Mutating a nanobody against a HicB antitoxin

The target is a type II toxin-antitoxin system HicB family antitoxin from Hymenobacter.

Target sequence: METLTTDKYGAITGIQVITQLLCDDSGQYVAYCPALELSSYGDTEAEAHYAFEETLAFFKQDVTQRGTLNQLLLALGWQQHSALTTITYNWS

Starting nanobody, numbered sequentially along the chain: EVQLVESGGGLVQAGGSLRLSCVASGITFGMYYMAWYRQPPGNERDWVATIARQYQSYADSVKGRFTVSRDNAKNTLYLQMNSLEPEDTATYYCWDLSRQIWGQGTLVTVSS

All structures and mutation effects here come from computer predictions, not measurements.

The first mutant changes binder tyrosine 55 to methionine in CDR2. The tyrosine lies against the target's helical Thr68, Gln71, Leu72 and Ala75, hydrogen bonding to Gln71. True or false: this would boost predicted affinity?

Result: True, predicted affinity rises greatly, and the mutation is kept. Met55 still touches target Gln71 and Leu72, while binder Tyr33 and Arg53 gain target Val63 and Leu76, respectively. A flexible, nonpolar chain may let its neighbors settle closer.

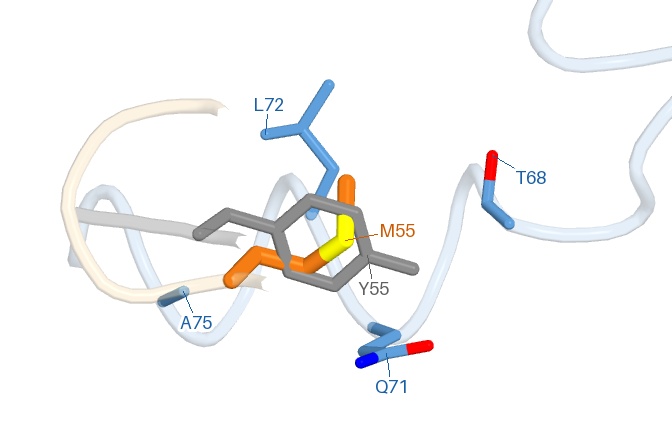
Binder tyrosine 55 (gray) to methionine (orange), with target Thr68, Gln71, Leu72 and Ala75 (blue). In every panel, a dashed line is a polar contact in that particular model; only those that persist from model to model count as bonds in the text.

Binder Arg53, also in CDR2, forms a salt bridge with target Glu37 and touches Leu76. Assume we mutate arginine 53 to tyrosine. Is binding predicted to drop?

Result: No, it is predicted to rise, and Tyr53 carries forward. The salt bridge goes, but the ring spans target Glu37, Ala75 and Leu76. Covering this partly nonpolar patch seems worth more than pairing charges.

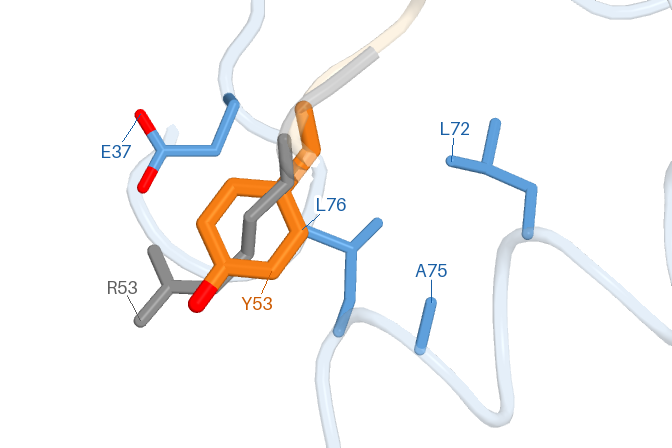
Arginine 53 to tyrosine, beside target Glu37, Ala75 and Leu76.

Next door, binder Ala52 rests on target Leu72. Might you tell me whether alanine 52 to valine makes a weaker binder?

Result: Yes, a much weaker one in the prediction. Valine still meets target Leu72, but binder Trp95 loses target Asp62. The branched side chain probably needs more room than it has.

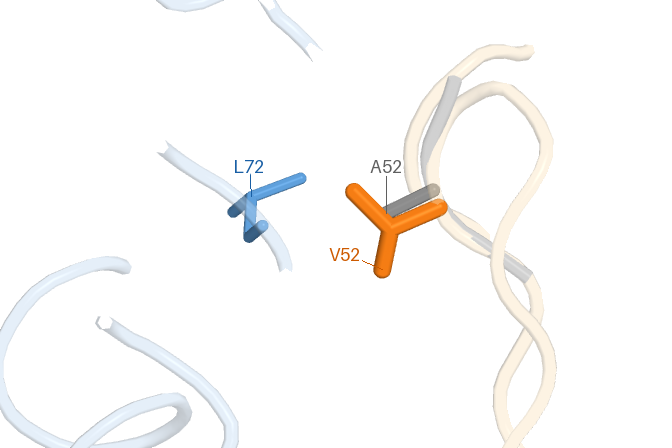
Alanine 52 to valine, beside target Leu72.

In CDR1, binder Tyr33 contacts target Leu38, Phe59, Val63 and Leu72, and hydrogen bonds to Asp62. Pick the word for binding after tyrosine 33 to arginine: stronger or weaker?

Result: Far weaker, as predicted, with no reliable bound arrangement. A charged group is probably a poor substitute for a ring among so many hydrophobic residues.

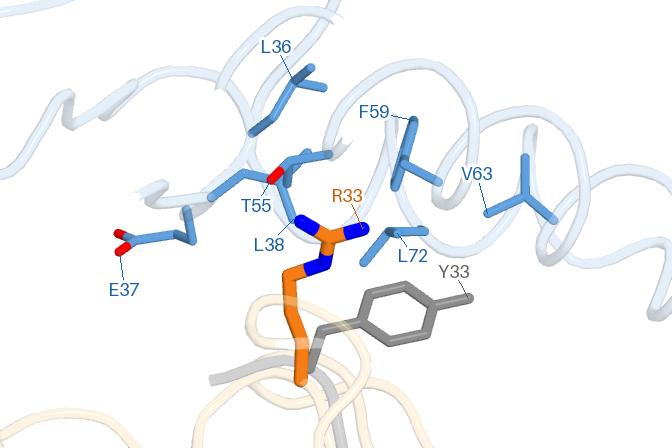
Tyrosine 33 to arginine, overlaid on the earlier pose, near target Leu38, Phe59 and Val63.

Now combine isoleucine 27 to glutamine, phenylalanine 29 to threonine, tyrosine 33 to lysine and methionine 55 to tyrosine. In CDR1, binder Ile27 grazes target Ser26, Phe29 covers target Leu22, Val30 and Tyr32, and Tyr33 sits by target Phe59; binder Met55 meets target Thr68, Gln71 and Leu72. True or false: affinity would rise?

Result: False; predicted affinity falls sharply, and the binder cannot be placed with confidence. Losing both CDR1 rings is a plausible cause, though no mutation is isolated.

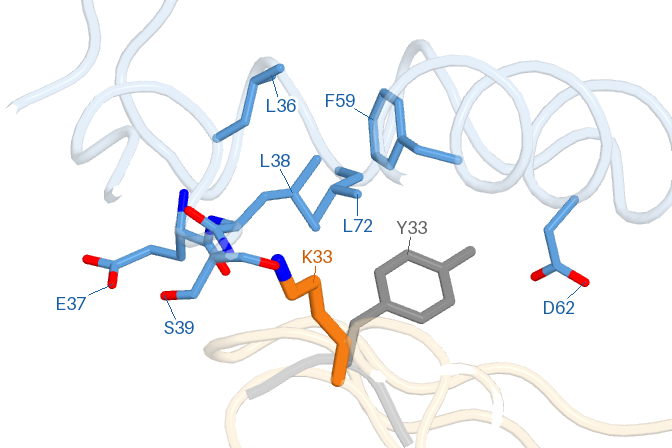
Tyrosine 33 to lysine, overlaid on the earlier pose, near target Leu38, Phe59 and Asp62.

Assume phenylalanine 29 to histidine, serine 57 to arginine, serine 98 to isoleucine and arginine 99 to lysine arrive together. Binder Phe29 covers the target's Leu22 patch, and CDR2's Ser57 brushes target Thr68. In CDR3, Ser98 hydrogen bonds to the target's Ser39 backbone and Arg99 leans on target Tyr41. Is binding predicted to drop?

Result: Yes, it is predicted to drop steeply. No dependable complex emerges, so contacts cannot tell us which mutation is responsible.

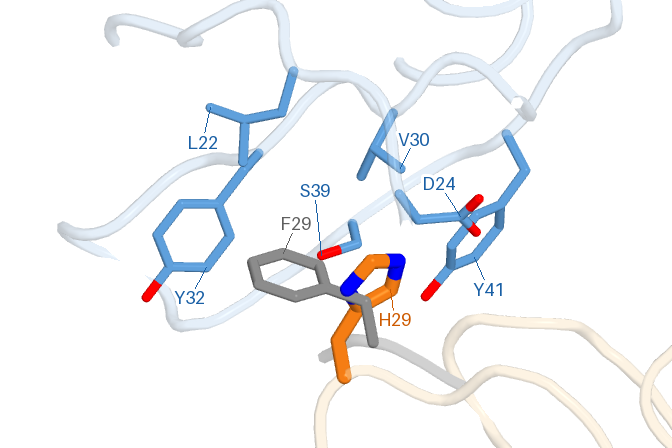
Phenylalanine 29 to histidine, overlaid on the earlier pose, near target Leu22, Val30 and Tyr32.

Binder Ser57 only skims target Thr68. I wonder, does serine 57 to aspartate alone weaken binding?

Result: Yes, predicted binding is much weaker. Aspartate lightly touches target Arg66 and Thr68, and binder Trp95 loses target Asp62, while CDR3 gains contacts. These shifts do not readily explain so large a loss.

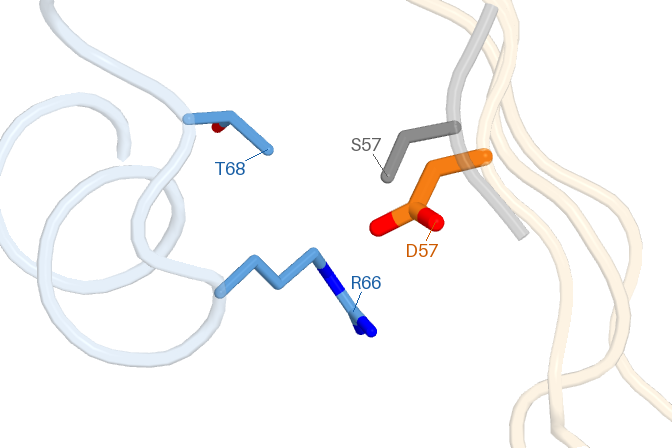
Serine 57 to aspartate, beside target Arg66 and Thr68.

Binder Phe29 lies across the target's strand residues Leu22, Val30 and Tyr32, with a backbone hydrogen bond to Tyr41. Which word fits phenylalanine 29 to valine: stronger or weaker?

Result: Weaker, by prediction. Of those target partners valine keeps only Tyr32, and its backbone now bonds to target Ser39. It appears too short to cover the hydrophobic patch.

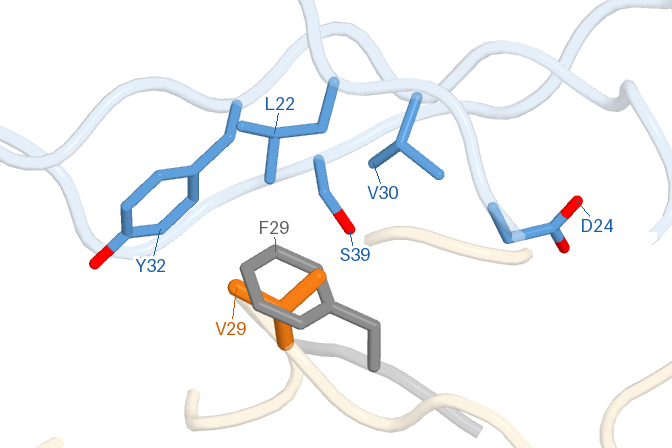
Phenylalanine 29 to valine, near target Leu22, Val30, Tyr32 and Ser39.

Consider isoleucine 27 to valine, phenylalanine 29 to tryptophan, glycine 30 to isoleucine and arginine 99 to tyrosine. Binder Phe29 occupies that same patch, Ile27 grazes target Ser26, Gly30 skims target Ser39 and Tyr41, and binder Arg99 rests on that tyrosine. True or false: this mutant would gain affinity?

Result: False; predicted affinity stays about level, and the mutations are not kept. Binder Trp29 covers target Leu22, Val30 and Tyr41, binder Tyr99 retains target Tyr41, and the other two make no lasting contact. One large ring may stand in for another.

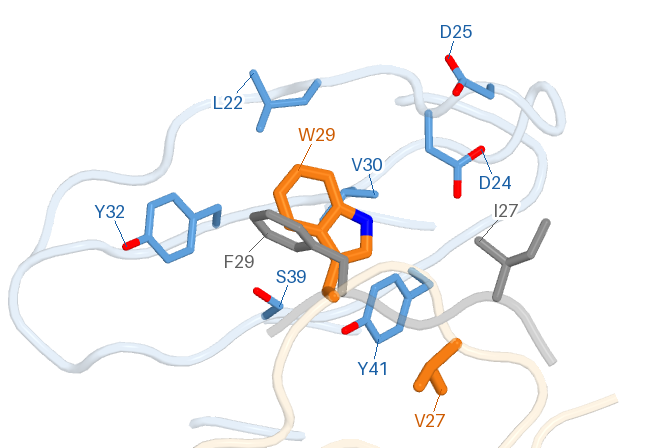
Phenylalanine 29 to tryptophan and isoleucine 27 to valine, near target Leu22, Val30 and Tyr41.

Return to binder Tyr33, surrounded by hydrophobic residues and bonded to target Asp62. Suppose we change tyrosine 33 to histidine. Is binding predicted to fall?

Result: Yes, a large fall is predicted, and the binder's placement becomes uncertain. A smaller, more polar ring probably cannot both fill the site and reach the aspartate.

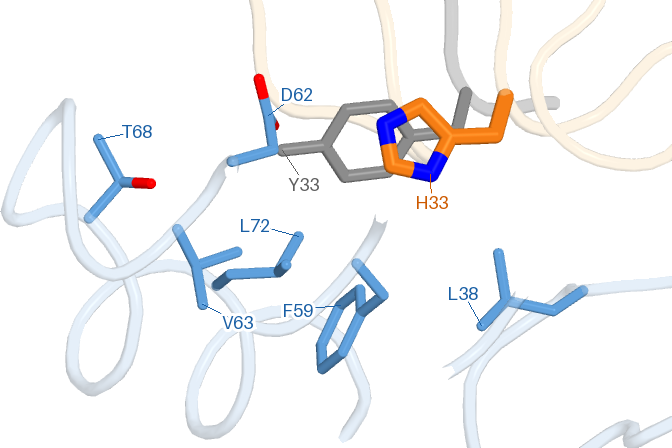
Tyrosine 33 to histidine, near target Leu38, Phe59, Asp62 and Val63.

Take tyrosine 32 to phenylalanine, tyrosine 53 to phenylalanine, serine 98 to aspartate and arginine 99 to isoleucine. The binder's Tyr32 touches the target's Tyr32 and Glu37, binder Tyr53 spans target Glu37, Ala75 and Leu76, and the CDR3 pair meets target Ser39 and Tyr41. Could you tell me if this is a weaker binder?

Result: Yes, it is predicted to be far weaker. Most contacts survive, but binder Phe32 loses target Tyr32, and binder Asp98 bonds to target Ser39 without the former backbone link. Added negative charge near an acidic surface may hurt, although the four effects cannot be separated.

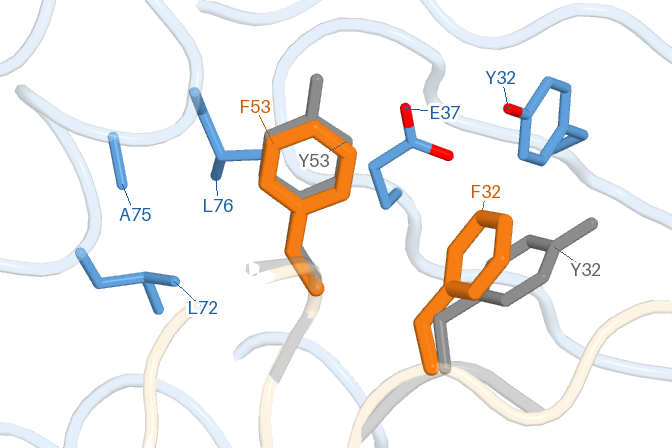
Tyrosines 53 and 32 to phenylalanine, near target Tyr32, Glu37 and Leu76.

Another mutant combines tyrosine 32 to arginine, glutamine 56 to glycine, serine 98 to asparagine and glutamine 100 to asparagine. On the target, the old residues respectively touch Tyr32 and Glu37, graze Gln71, bond to the Ser39 backbone and rest on Phe58. Your pick: stronger or weaker?

Result: Stronger in the prediction, making this the best design so far. Binder Arg32 forms a salt bridge with target Glu37. Binder Asn98 keeps the bond to target Ser39 and adds a backbone hydrogen bond to target Thr55. Binder Asn100 retains target Phe58, while Gly56 has no stable contact. The new polar links may explain the gain, but the credit belongs to the set.

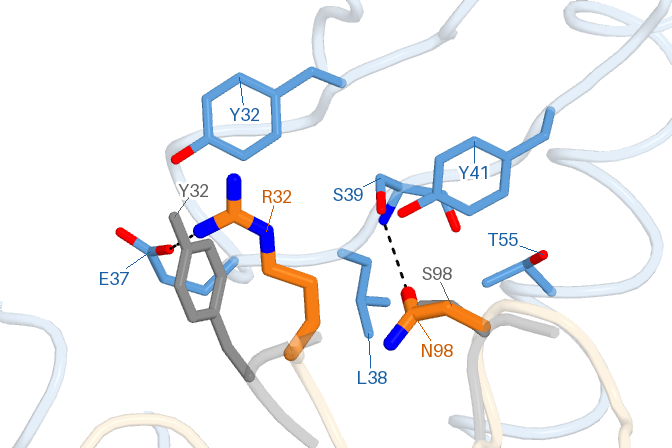
Serine 98 to asparagine and tyrosine 32 to arginine, near target Glu37, Ser39 and Thr55.

In this design, binder Tyr53 still covers target Glu37, Ala75 and Leu76. True or false: tyrosine 53 to leucine would improve affinity?

Result: False; predicted affinity goes down. Leucine trades target Ala75 for Leu72, and binder Tyr33 loses its hydrogen bond to target Asp62. The ring at 53 may help hold Tyr33 in position.

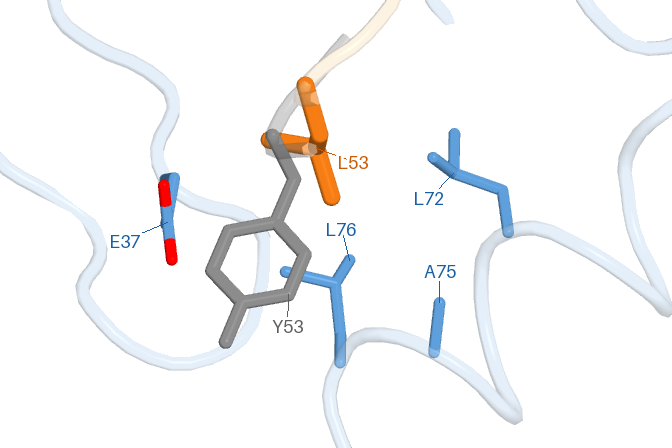
Tyrosine 53 to leucine, beside target Glu37, Leu72, Ala75 and Leu76.

Binder Thr28 in CDR1 touches and hydrogen bonds to target Asp24. Assume threonine 28 to serine is introduced. Is binding predicted to drop?

Result: Yes, it is predicted to drop. Serine keeps both interactions, so the contacts leave this unexplained; perhaps threonine's methyl group steadies the loop.

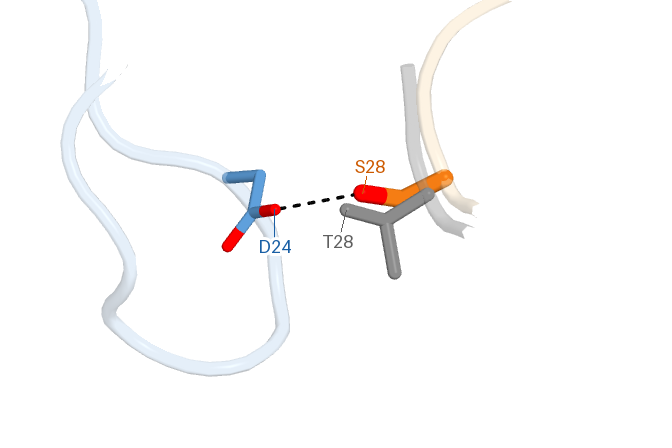
Threonine 28 to serine, beside target Asp24.

Binder Phe29 now touches target Leu22, Val30, Tyr32 and Ser39. Would you say phenylalanine 29 to tryptophan, on its own, weakens binding?

Result: Not weaker, just about equivalent in the prediction, so phenylalanine stays. On the target, tryptophan keeps Leu22 and Val30 and exchanges Tyr32 and Ser39 for Asp24 and Tyr41. Covering the first two seems to be what matters.

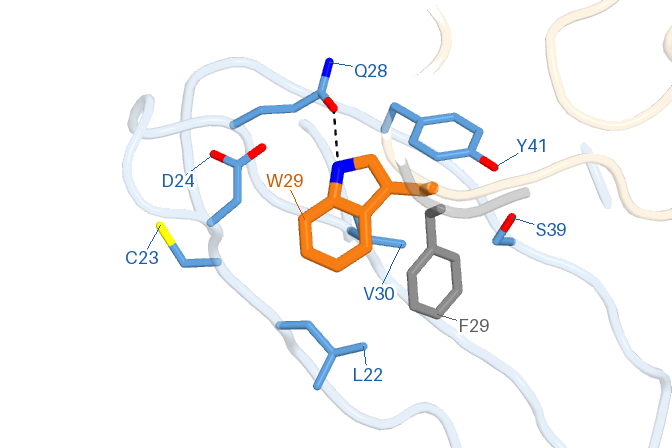
Phenylalanine 29 to tryptophan, near target Leu22, Asp24, Val30 and Tyr41.

Try arginine 32 to lysine, threonine 50 to serine, serine 57 to leucine and asparagine 98 to aspartate. Binder Arg32 pairs with target Glu37, CDR2's Thr50 and Ser57 graze target Asp62 and Thr68 respectively, and binder Asn98 bonds to target Ser39 and Thr55. Which is it: stronger or weaker?

Result: Much weaker, as modelled. The salt bridge and the bond to target Thr55 disappear, binder Ser50 has no steady partner, and binder Leu57 presses on target Thr68 and Gln71. Any of these could contribute.

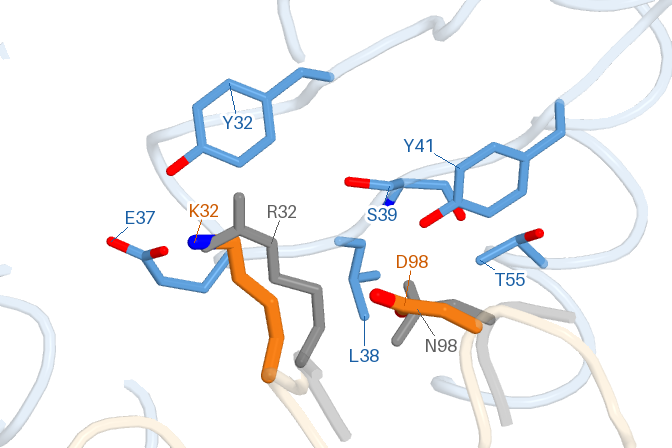
Asparagine 98 to aspartate and arginine 32 to lysine, near target Glu37, Ser39 and Thr55.

Now isolate serine 57 to leucine, at the binder's light contact with target Thr68. True or false: this would raise affinity above the best design so far?

Result: False; predicted affinity drops greatly. Leucine sits against target Thr68, but binder Tyr33 loses target Val63 and binder Tyr53 loses target Ala75, as in the previous mutant. Extra bulk here may nudge both rings out of place.

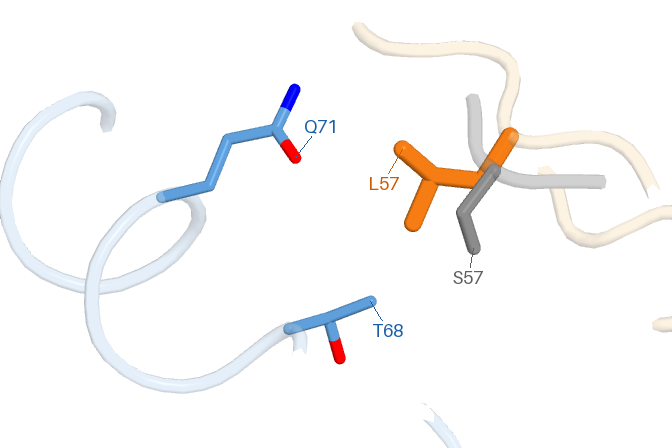
Serine 57 to leucine, beside target Thr68 and Gln71.

The best design overall carries Arg32, Tyr53, Met55, Gly56, Asn98 and Asn100. It has a confidently modelled interface and is predicted to bind far better than the start.

Final sequence: EVQLVESGGGLVQAGGSLRLSCVASGITFGMRYMAWYRQPPGNERDWVATIAYQMGSYADSVKGRFTVSRDNAKNTLYLQMNSLEPEDTATYYCWDLNRNIWGQGTLVTVSS

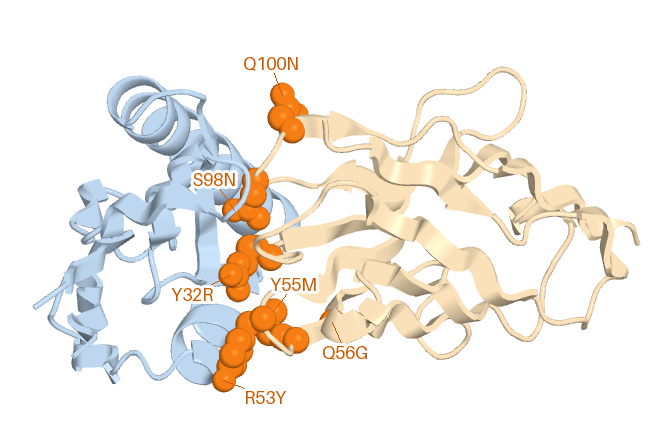
The final complex, with the target pale blue, the binder pale orange and the mutated side chains as orange spheres.

What, then, does this target want? Against its helices, the predictions favor binder Tyr33 to cover target Phe59 and Val63 and bond to Asp62, supported by tyrosine at binder position 53 and flexible methionine at 55. Binder Leu97 adds contact with target Phe58 and Phe59, and framework Tyr37 and Trp47 meet target Arg66, though these three go untested. Along the target's strands, the predictions favor a large aromatic at binder position 29 and threonine at 28. Arginine at 32, facing target Glu37, and asparagine at 98, bonding to target Ser39, are favored as part of a set with binder Gly56 and Asn100.

The predictions argue against replacing binder Tyr33 with arginine or histidine, shrinking position 29, putting leucine at 53, or enlarging Ala52 or Ser57. Even a residue that hardly touches the target may need to stay small.